# A minibinder for a carboxypeptidase regulatory-like domain

The target is a carboxypeptidase regulatory-like domain-containing protein from Planctomycetia, possibly represented here by a single domain. Its site combines nonpolar side chains on strands and helices with loops offering acidic groups and exposed backbone.

Target sequence: MRSMIRHNQWIGVVAIGLAAMLAGCGKSLPATSPVEGYVTFDGKPLEDATVIFVSGNANMSNGEVALGKTDPQGKFILTTFVGGEADVKGAMPGSYQVTISKMVPPSGMALDKYLAMVEAYNKKVEQGEMVSAEQAPPPMVESLPGKYSAAGTTKLTAEVKQGEANEIKFDLDK

Starting binder, 82 residues: QELLRLFLKDPRVTPYIRRIIYRILRRLDVDESDPDYEEIVNDVLEEVLKHLPNPYNIKNTREFYRFIFFRVLEYLDKRRQQ

Predicted starting complex, target first:
Amino acid sequence: MRSMIRHNQWIGVVAIGLAAMLAGCGKSLPATSPVEGYVTFDGKPLEDATVIFVSGNANMSNGEVALGKTDPQGKFILTTFVGGEADVKGAMPGSYQVTISKMVPPSGMALDKYLAMVEAYNKKVEQGEMVSAEQAPPPMVESLPGKYSAAGTTKLTAEVKQGEANEIKFDLDK
Amino acid sequence: QELLRLFLKDPRVTPYIRRIIYRILRRLDVDESDPDYEEIVNDVLEEVLKHLPNPYNIKNTREFYRFIFFRVLEYLDKRRQQ
Repeated sequence: MRSMIRHNQWIGVVAIGLAAMLAGCGKSLPATSPVEGYVTFDGKPLEDATVIFVSGNANMSNGEVALGKTDPQGKFILTTFVGGEADVKGAMPGSYQVTISKMVPPSGMALDKYLAMVEAYNKKVEQGEMVSAEQAPPPMVESLPGKYSAAGTTKLTAEVKQGEANEIKFDLDK
Repeated sequence: QELLRLFLKDPRVTPYIRRIIYRILRRLDVDESDPDYEEIVNDVLEEVLKHLPNPYNIKNTREFYRFIFFRVLEYLDKRRQQ
């Protein structure tokens, strides 16, 4: 009775549920379709923008999220997030709301100056120095209009078709 | 309700959720160089824990990751629109 019954074995029921969450590695991957595309802003390729495809309700377990980042030619390739192991190439078939976002340093600050400020601040924090919010570099800001970059107001949509390569173009303007 | 309370008492749960949040933020190009990074992580963690569904109703780890991902997206959207 005594040593044969371990009270911490009841934690095993909870740990089984937690282990299932940790075991995202090696689970069967969703069946996606390839998705790539191009983004322009005022007729020019939009580099370093984050493209996010979202379907379903944010609180619903059946929602899908796929994302990509544009290269210097404005090209993006979507992957579906599966929990930080490896993303799955493509997106699930269906209809999506799309947001496109490009975060930049505030007030026209040069990127190299901004990164130097951030690096200096991060070193102080790592060294255990007491820092205030006023010492922090200002946060980056959204450079694109809310009609593209805000989930609540985006006008962008896309459809991903099963069993074929999908090529989708977004021509954005001010 | 009782199962959710037992789940949240496990000291491994919060670090596990934080690790997922870090991975999502990195995928969204928000990393440790953001001056608000730790505030973002802590605020998202709070939102996740407040709205965490019953863990026994989560069908698989992918659903759990998507739930957290949507909490991150919603938080960042609100933050950027201020």

All structures and outcomes here are computed, so each binding effect is a prediction rather than a measurement. Each candidate makes replacements in the incumbent, the best binder so far, and is compared with it.

## The second and fourth helices

Does R23K+D34L improve the fit to the target? Binder R23, in the second helix, rests against target G84, while binder loop residue D34 grazes target V118.

Yes, predicted binding improves, and this candidate becomes the incumbent. K23 hydrogen-bonds to the backbone of target G83, and L34 lies against target Y114 and V118. Leucine plausibly suits that nonpolar patch better than aspartate, though either replacement could be responsible.

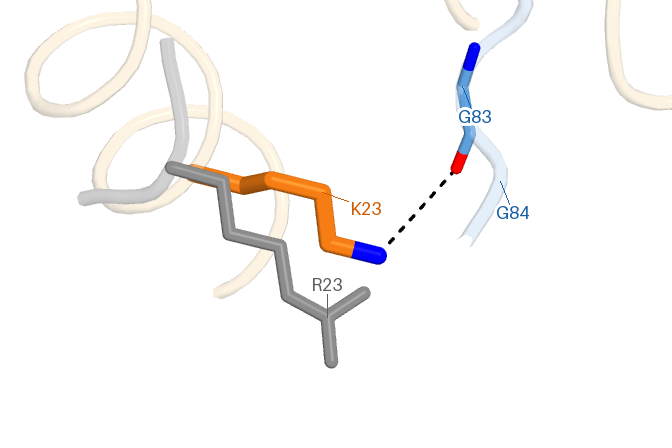
R23K beside target G83 and G84, with the old side chain gray, the new one orange and target residues blue. Dashes in these pictures mark polar contacts in a single prediction; only those that persist from model to model count as bonds in the text.

Does D31Y+R62Y+F70L gain or lose affinity? Binder loop residue D31 has no lasting contact. In the fourth helix, R62 touches target P30 and V82 and pairs with E64, while binder F70 covers target V54, A58, M60, G63 and V65.

It gains predicted affinity, and all three replacements carry forward. Y31 reaches target M140. Y62 keeps target P30 and V82, adds T80 and hydrogen-bonds to E64, while binder L70 retains only target G63 and V65. The tyrosines may bury useful surface, but their contributions are not isolated.

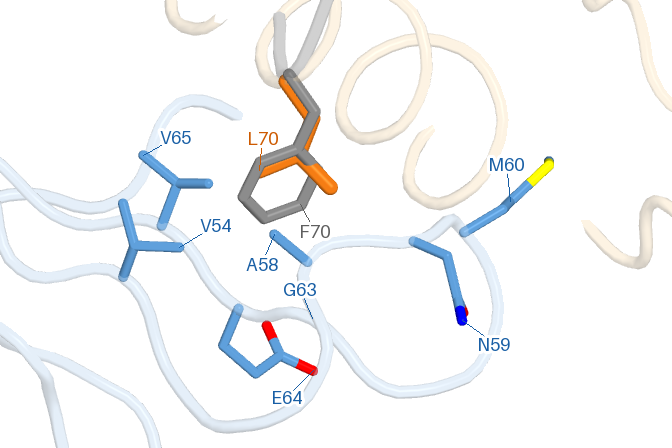
F70L beside target V54, A58, M60, G63 and V65.

Is R66E likely to gain or lose affinity? Binder R66, in the fourth helix, forms a salt bridge with target E64 and a hydrogen bond to the target's G63 backbone.

It is predicted to lose a great deal, so the incumbent stays. E66 hydrogen-bonds to the backbone of target V65, but both earlier bonds disappear. Placing a negative charge beside target E64 probably turns attraction into repulsion.

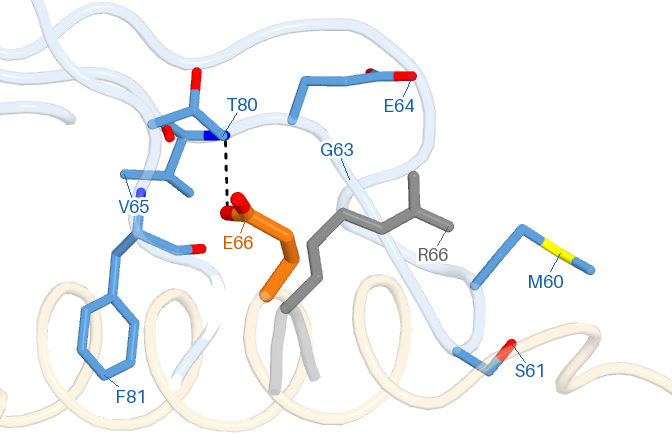
R66E beside target G63, E64 and V65.

What does R27A+R71Q do to affinity? Binder R27, in the second helix, touches target L67, hydrogen-bonds to T79 and pairs with D87. Binder R71, in the fourth, bonds to the backbone of target A58.

It reduces predicted affinity and is set aside. A27 only brushes target L67, and Q71 only brushes target M60. Losing the arginines' polar bonds is a likely cause.

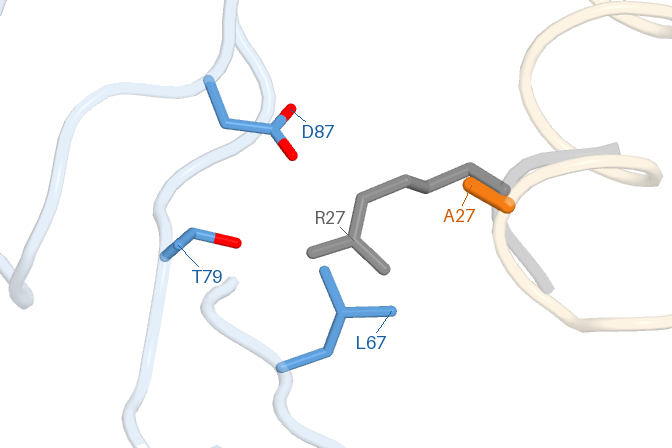
R27A beside target L67, T79 and D87.

Is binding increased, decreased or unchanged by R12K+F69I? Binder R12, in the second helix, has no stable partner, while F69, in the fourth, sits against target V65, L67 and F81.

Predicted binding is essentially unchanged, and the incumbent remains. K12 is also unengaged, and I69 keeps target V65 and F81 but loses L67. A smaller hydrophobic side chain appears adequate here.

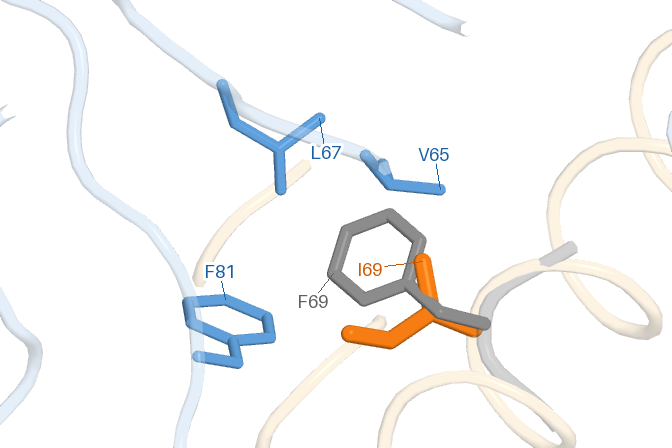
F69I beside target V65, L67 and F81.

Does R27Q+Y62R+F69M improve complementarity? Binder R27 engages target L67, T79 and D87; binder Y62 meets target P30, E64, T80 and V82; and binder F69 covers target V65, L67 and F81.

No, modelled binding worsens, and the candidate is dropped. Q27 touches target F81 and holds D87 by a hydrogen bond instead of a salt bridge. R62 pairs with target E64 but loses T80, and M69 loses target L67. Removing the charge at binder position 27 may contribute, as may removing either ring.

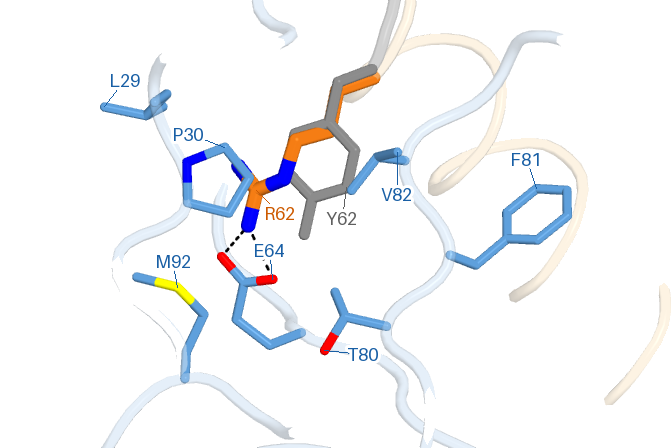
Y62R beside target P30, E64, T80 and V82.

## The rim of the interface

Does R12P+Y31K+D77V gain or lose affinity? Binder R12 is unengaged, Y31 rests on target M140, and D77, in the fourth helix, hydrogen-bonds to the backbone of target A151.

Predicted affinity falls sharply, so nothing carries forward. The binder shifts, with P12 against target I11, V77 against target A150 and K31 unpartnered. Proline may disturb the second helix, compounding the lost contacts.

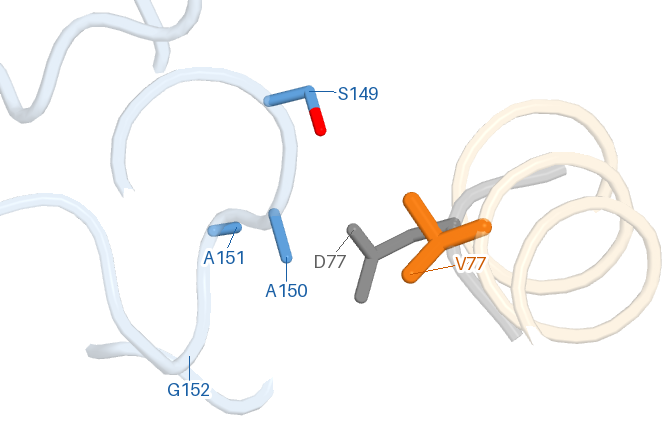
D77V beside target S149, A150, A151 and G152.

Is D10N+R19Y likely to strengthen or weaken binding? Neither binder D10, in a loop, nor R19, in the second helix, contacts the target consistently.

It is predicted to weaken binding, and the incumbent stands. N10 stays free, Y19 meets target I11, and the binder moves. The new contact may come at the expense of a better overall placement.

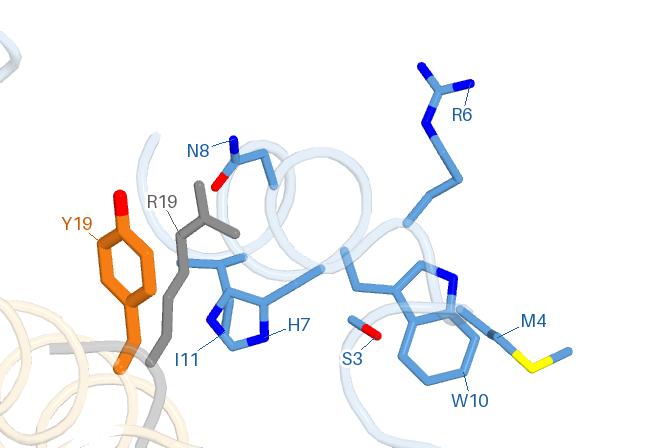
R19Y beside target H7, W10 and I11.

What happens to affinity with D10R+R66L+D77V? Binder D10 is unengaged, R66 bonds to target G63 and E64, and D77 bonds to target A151.

Predicted affinity drops steeply, and the candidate is discarded. The binder cannot be placed reliably, so its new contacts are unknown. Losing the polar bonds of R66 is a plausible cause, consistent with R66E, though the other replacements may contribute.

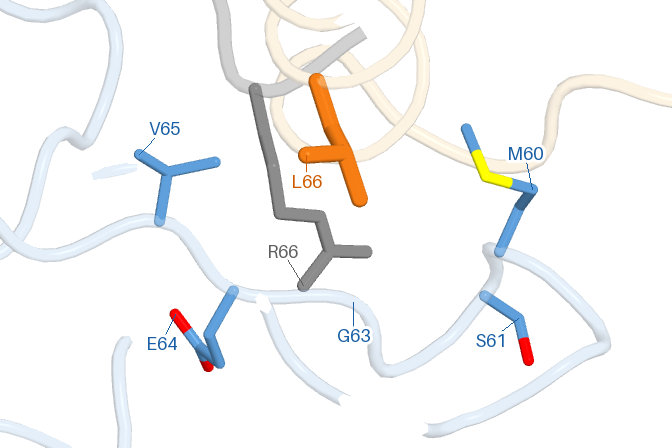
R66L beside target G63, E64 and V65.

## Around target F81 and along the strands

Does Y65T increase binding, decrease it or leave it unchanged? Binder Y65, in the fourth helix, lies against target F81, V82 and G83.

It increases predicted binding and joins the incumbent. T65 keeps target F81 and V82, while binder Y31 gains target L115. A compact side chain may let the binder settle more comfortably against this loop.

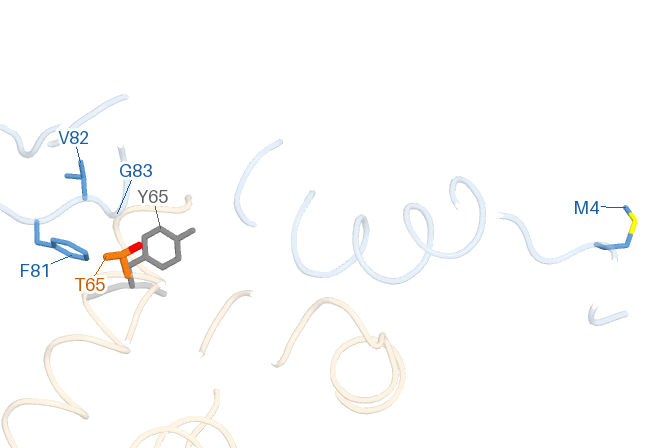
Y65T beside target F81, V82 and G83.

Does R12I+T65W improve the fit? Binder R12 skims target I11 and V14, and binder T65 touches target F81 and V82.

No, predicted binding worsens, and the incumbent stays. I12 meets target V14, while W65 trades target F81 and V82 for G83. The binder shifts, gaining contacts near the target's amino terminus while binder I58 and T61 leave target M21. Bulk at position 65 may be unfavorable, as Y65T also suggests, but R12I could share the blame.

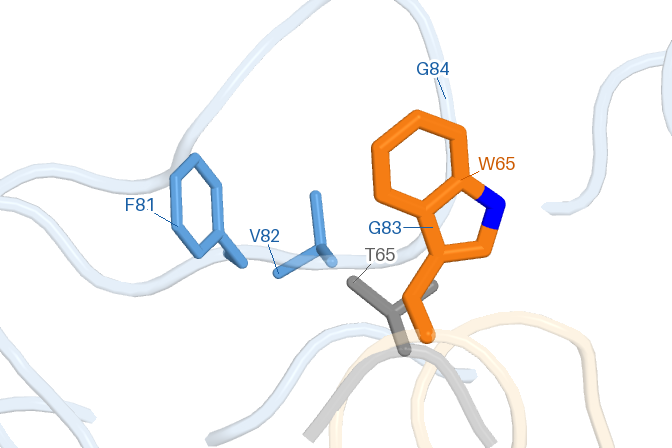
T65W beside target F81, V82, G83 and G84.

Does L6E+R12K+R27F gain or lose affinity? Binder L6, in the first helix, has no regular partner, and R12 skims target I11 and V14. Binder R27 touches target L67 and pairs with D87.

It loses much of its predicted affinity and is dropped. E6 and K12 make no lasting contact, and F27 keeps target L67 without the salt bridge. Nonpolar contact seems a poor substitute for that charge pair, although R27F is not tested alone.

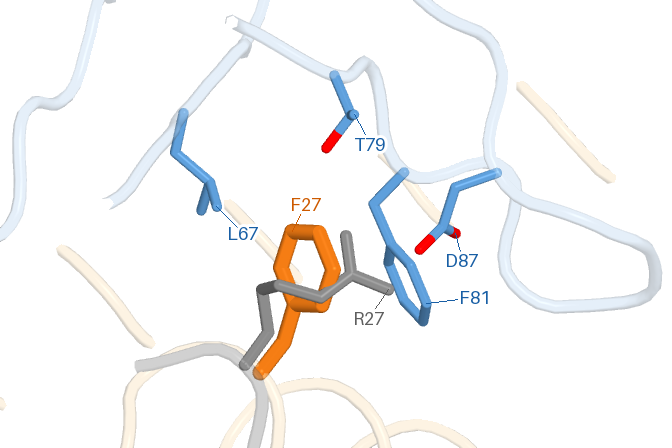
R27F beside target L67, T79, F81 and D87.

Is D29N+D77E likely to gain or lose affinity? Binder loop residue D29 forms a salt bridge with target K69, and binder D77 bonds to the backbone of target A151.

It is predicted to gain, and becomes the incumbent. N29 only grazes target T50 and K69, while E77 lies against target A150 and A151 without the hydrogen bond. Elsewhere, binder I20 gains target F81 and G83, and binder K23 pairs with target E85. Better seating of the second helix may outweigh the lost bonds.

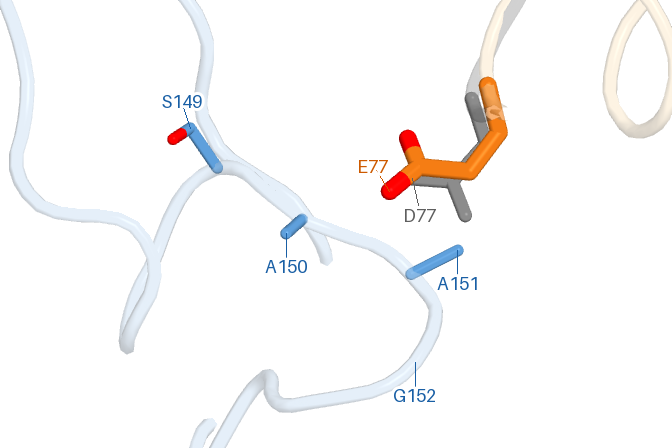
D77E beside target S149, A150, A151 and G152.

What does R27A+R71Q do to this incumbent's affinity? Binder R27 now touches target F81, bonds to the G84 and E85 backbone and pairs with D87. Binder R71 bonds to the backbone of target M60.

It again reduces predicted affinity and is not kept. A27 retains only target F81, Q71 is unengaged, and binder I20 loses target F81 and G83. Binder K23 picks up target D87, apparently without making up for the lost bonds.

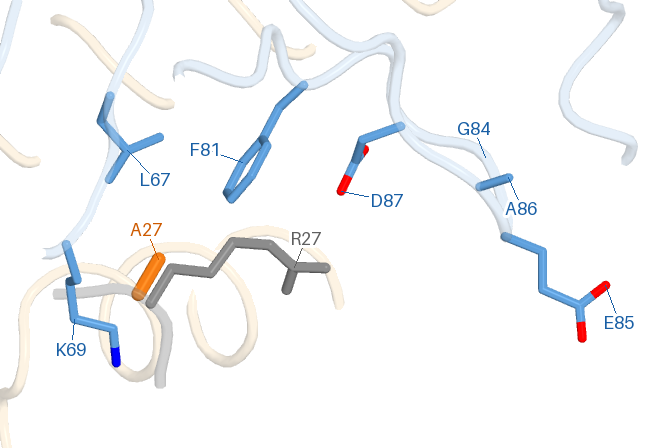
R27A beside target F81, G84, E85 and D87.

## Outer positions and the loop at target M60

Is binding increased, decreased or unchanged by E47R+R79Y? Neither binder E47, in the third helix, nor R79, in the fourth, has a persistent target contact.

Predicted binding decreases, so the incumbent remains. Both new residues are also unengaged. Elsewhere some contacts form, while binder R26 loses target E85 and binder Y31 loses target L111. Contacts at the replaced positions do not explain the result.

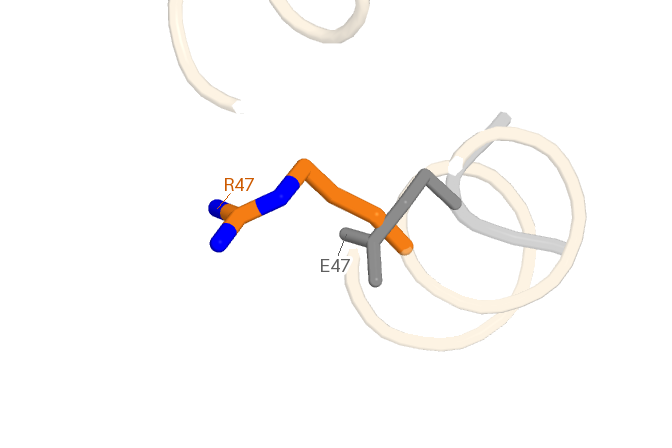
E47R, with no target residue near enough to draw.

Does F7A+S33Q improve complementarity? Binder F7, in the first helix, touches target L18, and binder loop residue S33 hydrogen-bonds through its backbone to target N122.

No, predicted binding is about the same, and neither replacement is kept. A7 loses target L18, suggesting that contact is dispensable. Q33 preserves the bond, which needs no particular side chain.

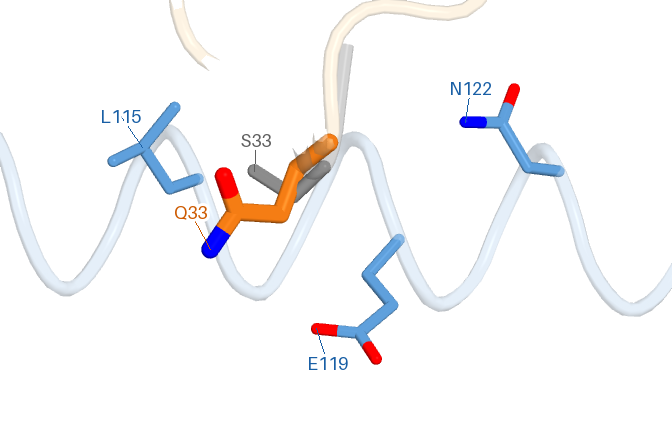
S33Q beside target L115, E119 and N122.

Does H51N+R71Q gain or lose affinity? Binder H51, in the third helix, is unengaged, and R71 bonds to the backbone of target M60.

Neither; predicted affinity roughly holds, and the incumbent stays. N51 remains free, and Q71 merely brushes target M60. This suggests that R27A drives the losses seen with R27A+R71Q.

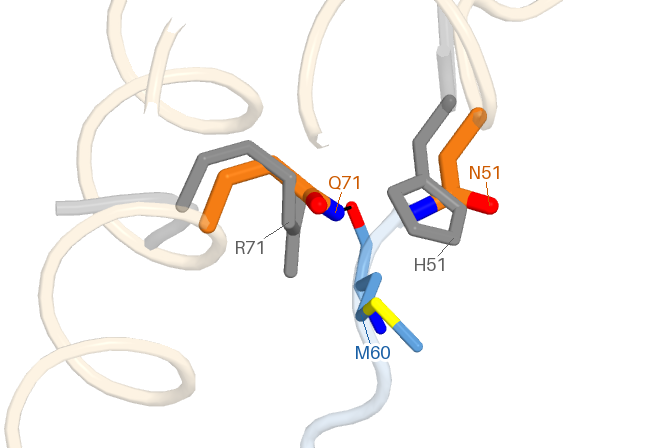
H51N+R71Q, shown with target M60.

Is E74D likely to gain or lose affinity? Binder E74, in the fourth helix, makes glancing contact with target M60.

Likely neither; computed affinity is similar, and the replacement is not adopted. D74 has no stable partner, and binder R71 loses its bond to target M60, again suggesting that this bond matters little.

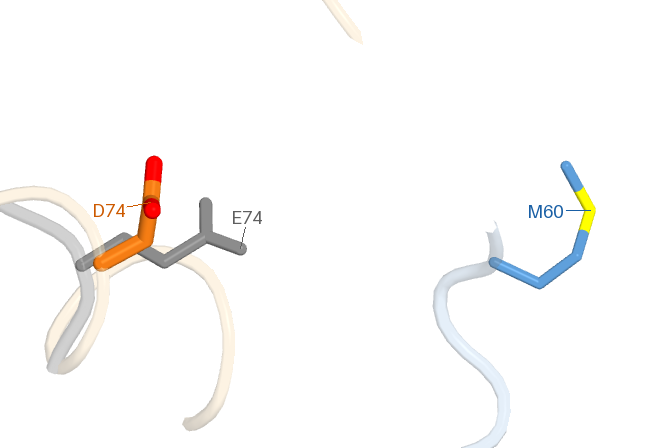
E74D beside target M60.

## The whole interface

The best design overall is the D29N+D77E candidate, which carries R23K+D29N+D31Y+D34L+R62Y+Y65T+F70L+D77E relative to the start. It is predicted to bind far better than the starting binder, with a confidently modelled interface.

Final binder: QELLRLFLKDPRVTPYIRRIIYKILRRLNVYESLPDYEEIVNDVLEEVLKHLPNPYNIKNTYEFTRFIFLRVLEYLEKRRQQ

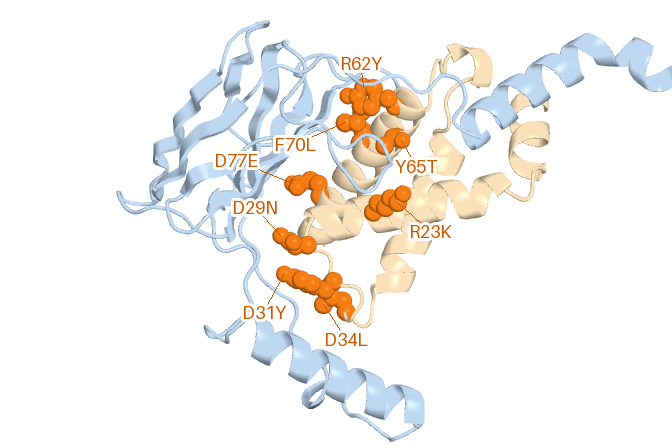
The final complex, with the target pale blue, the binder pale orange and side chains that differ from the start as orange spheres.

The predictions favor positive side chains facing the target's acids. The clearest case is binder R66 against target E64. Binder R27 against target D87 is also well supported, since every candidate replacing it fares worse, though always with other replacements present. Nearby, binder K23 and R26 pair with target E85.

Between these charge pairs, the models favor a hydrophobic face: binder I20, I24, L28, F69, L70 and L73 over target I52, V65, L67 and F81, with isoleucine tolerated at position 69. At binder position 65, compact threonine is preferred. Tyrosines at binder positions 31 and 62, leucine at 34, asparagine at 29 and glutamate at 77 all belong to favorable combinations, without individual credit.

The predictions argue against an acid at binder position 66, an uncharged residue at 27 and a large ring at 65. They also discourage reaching for the target's amino-terminal helix when doing so displaces the rest of the binder.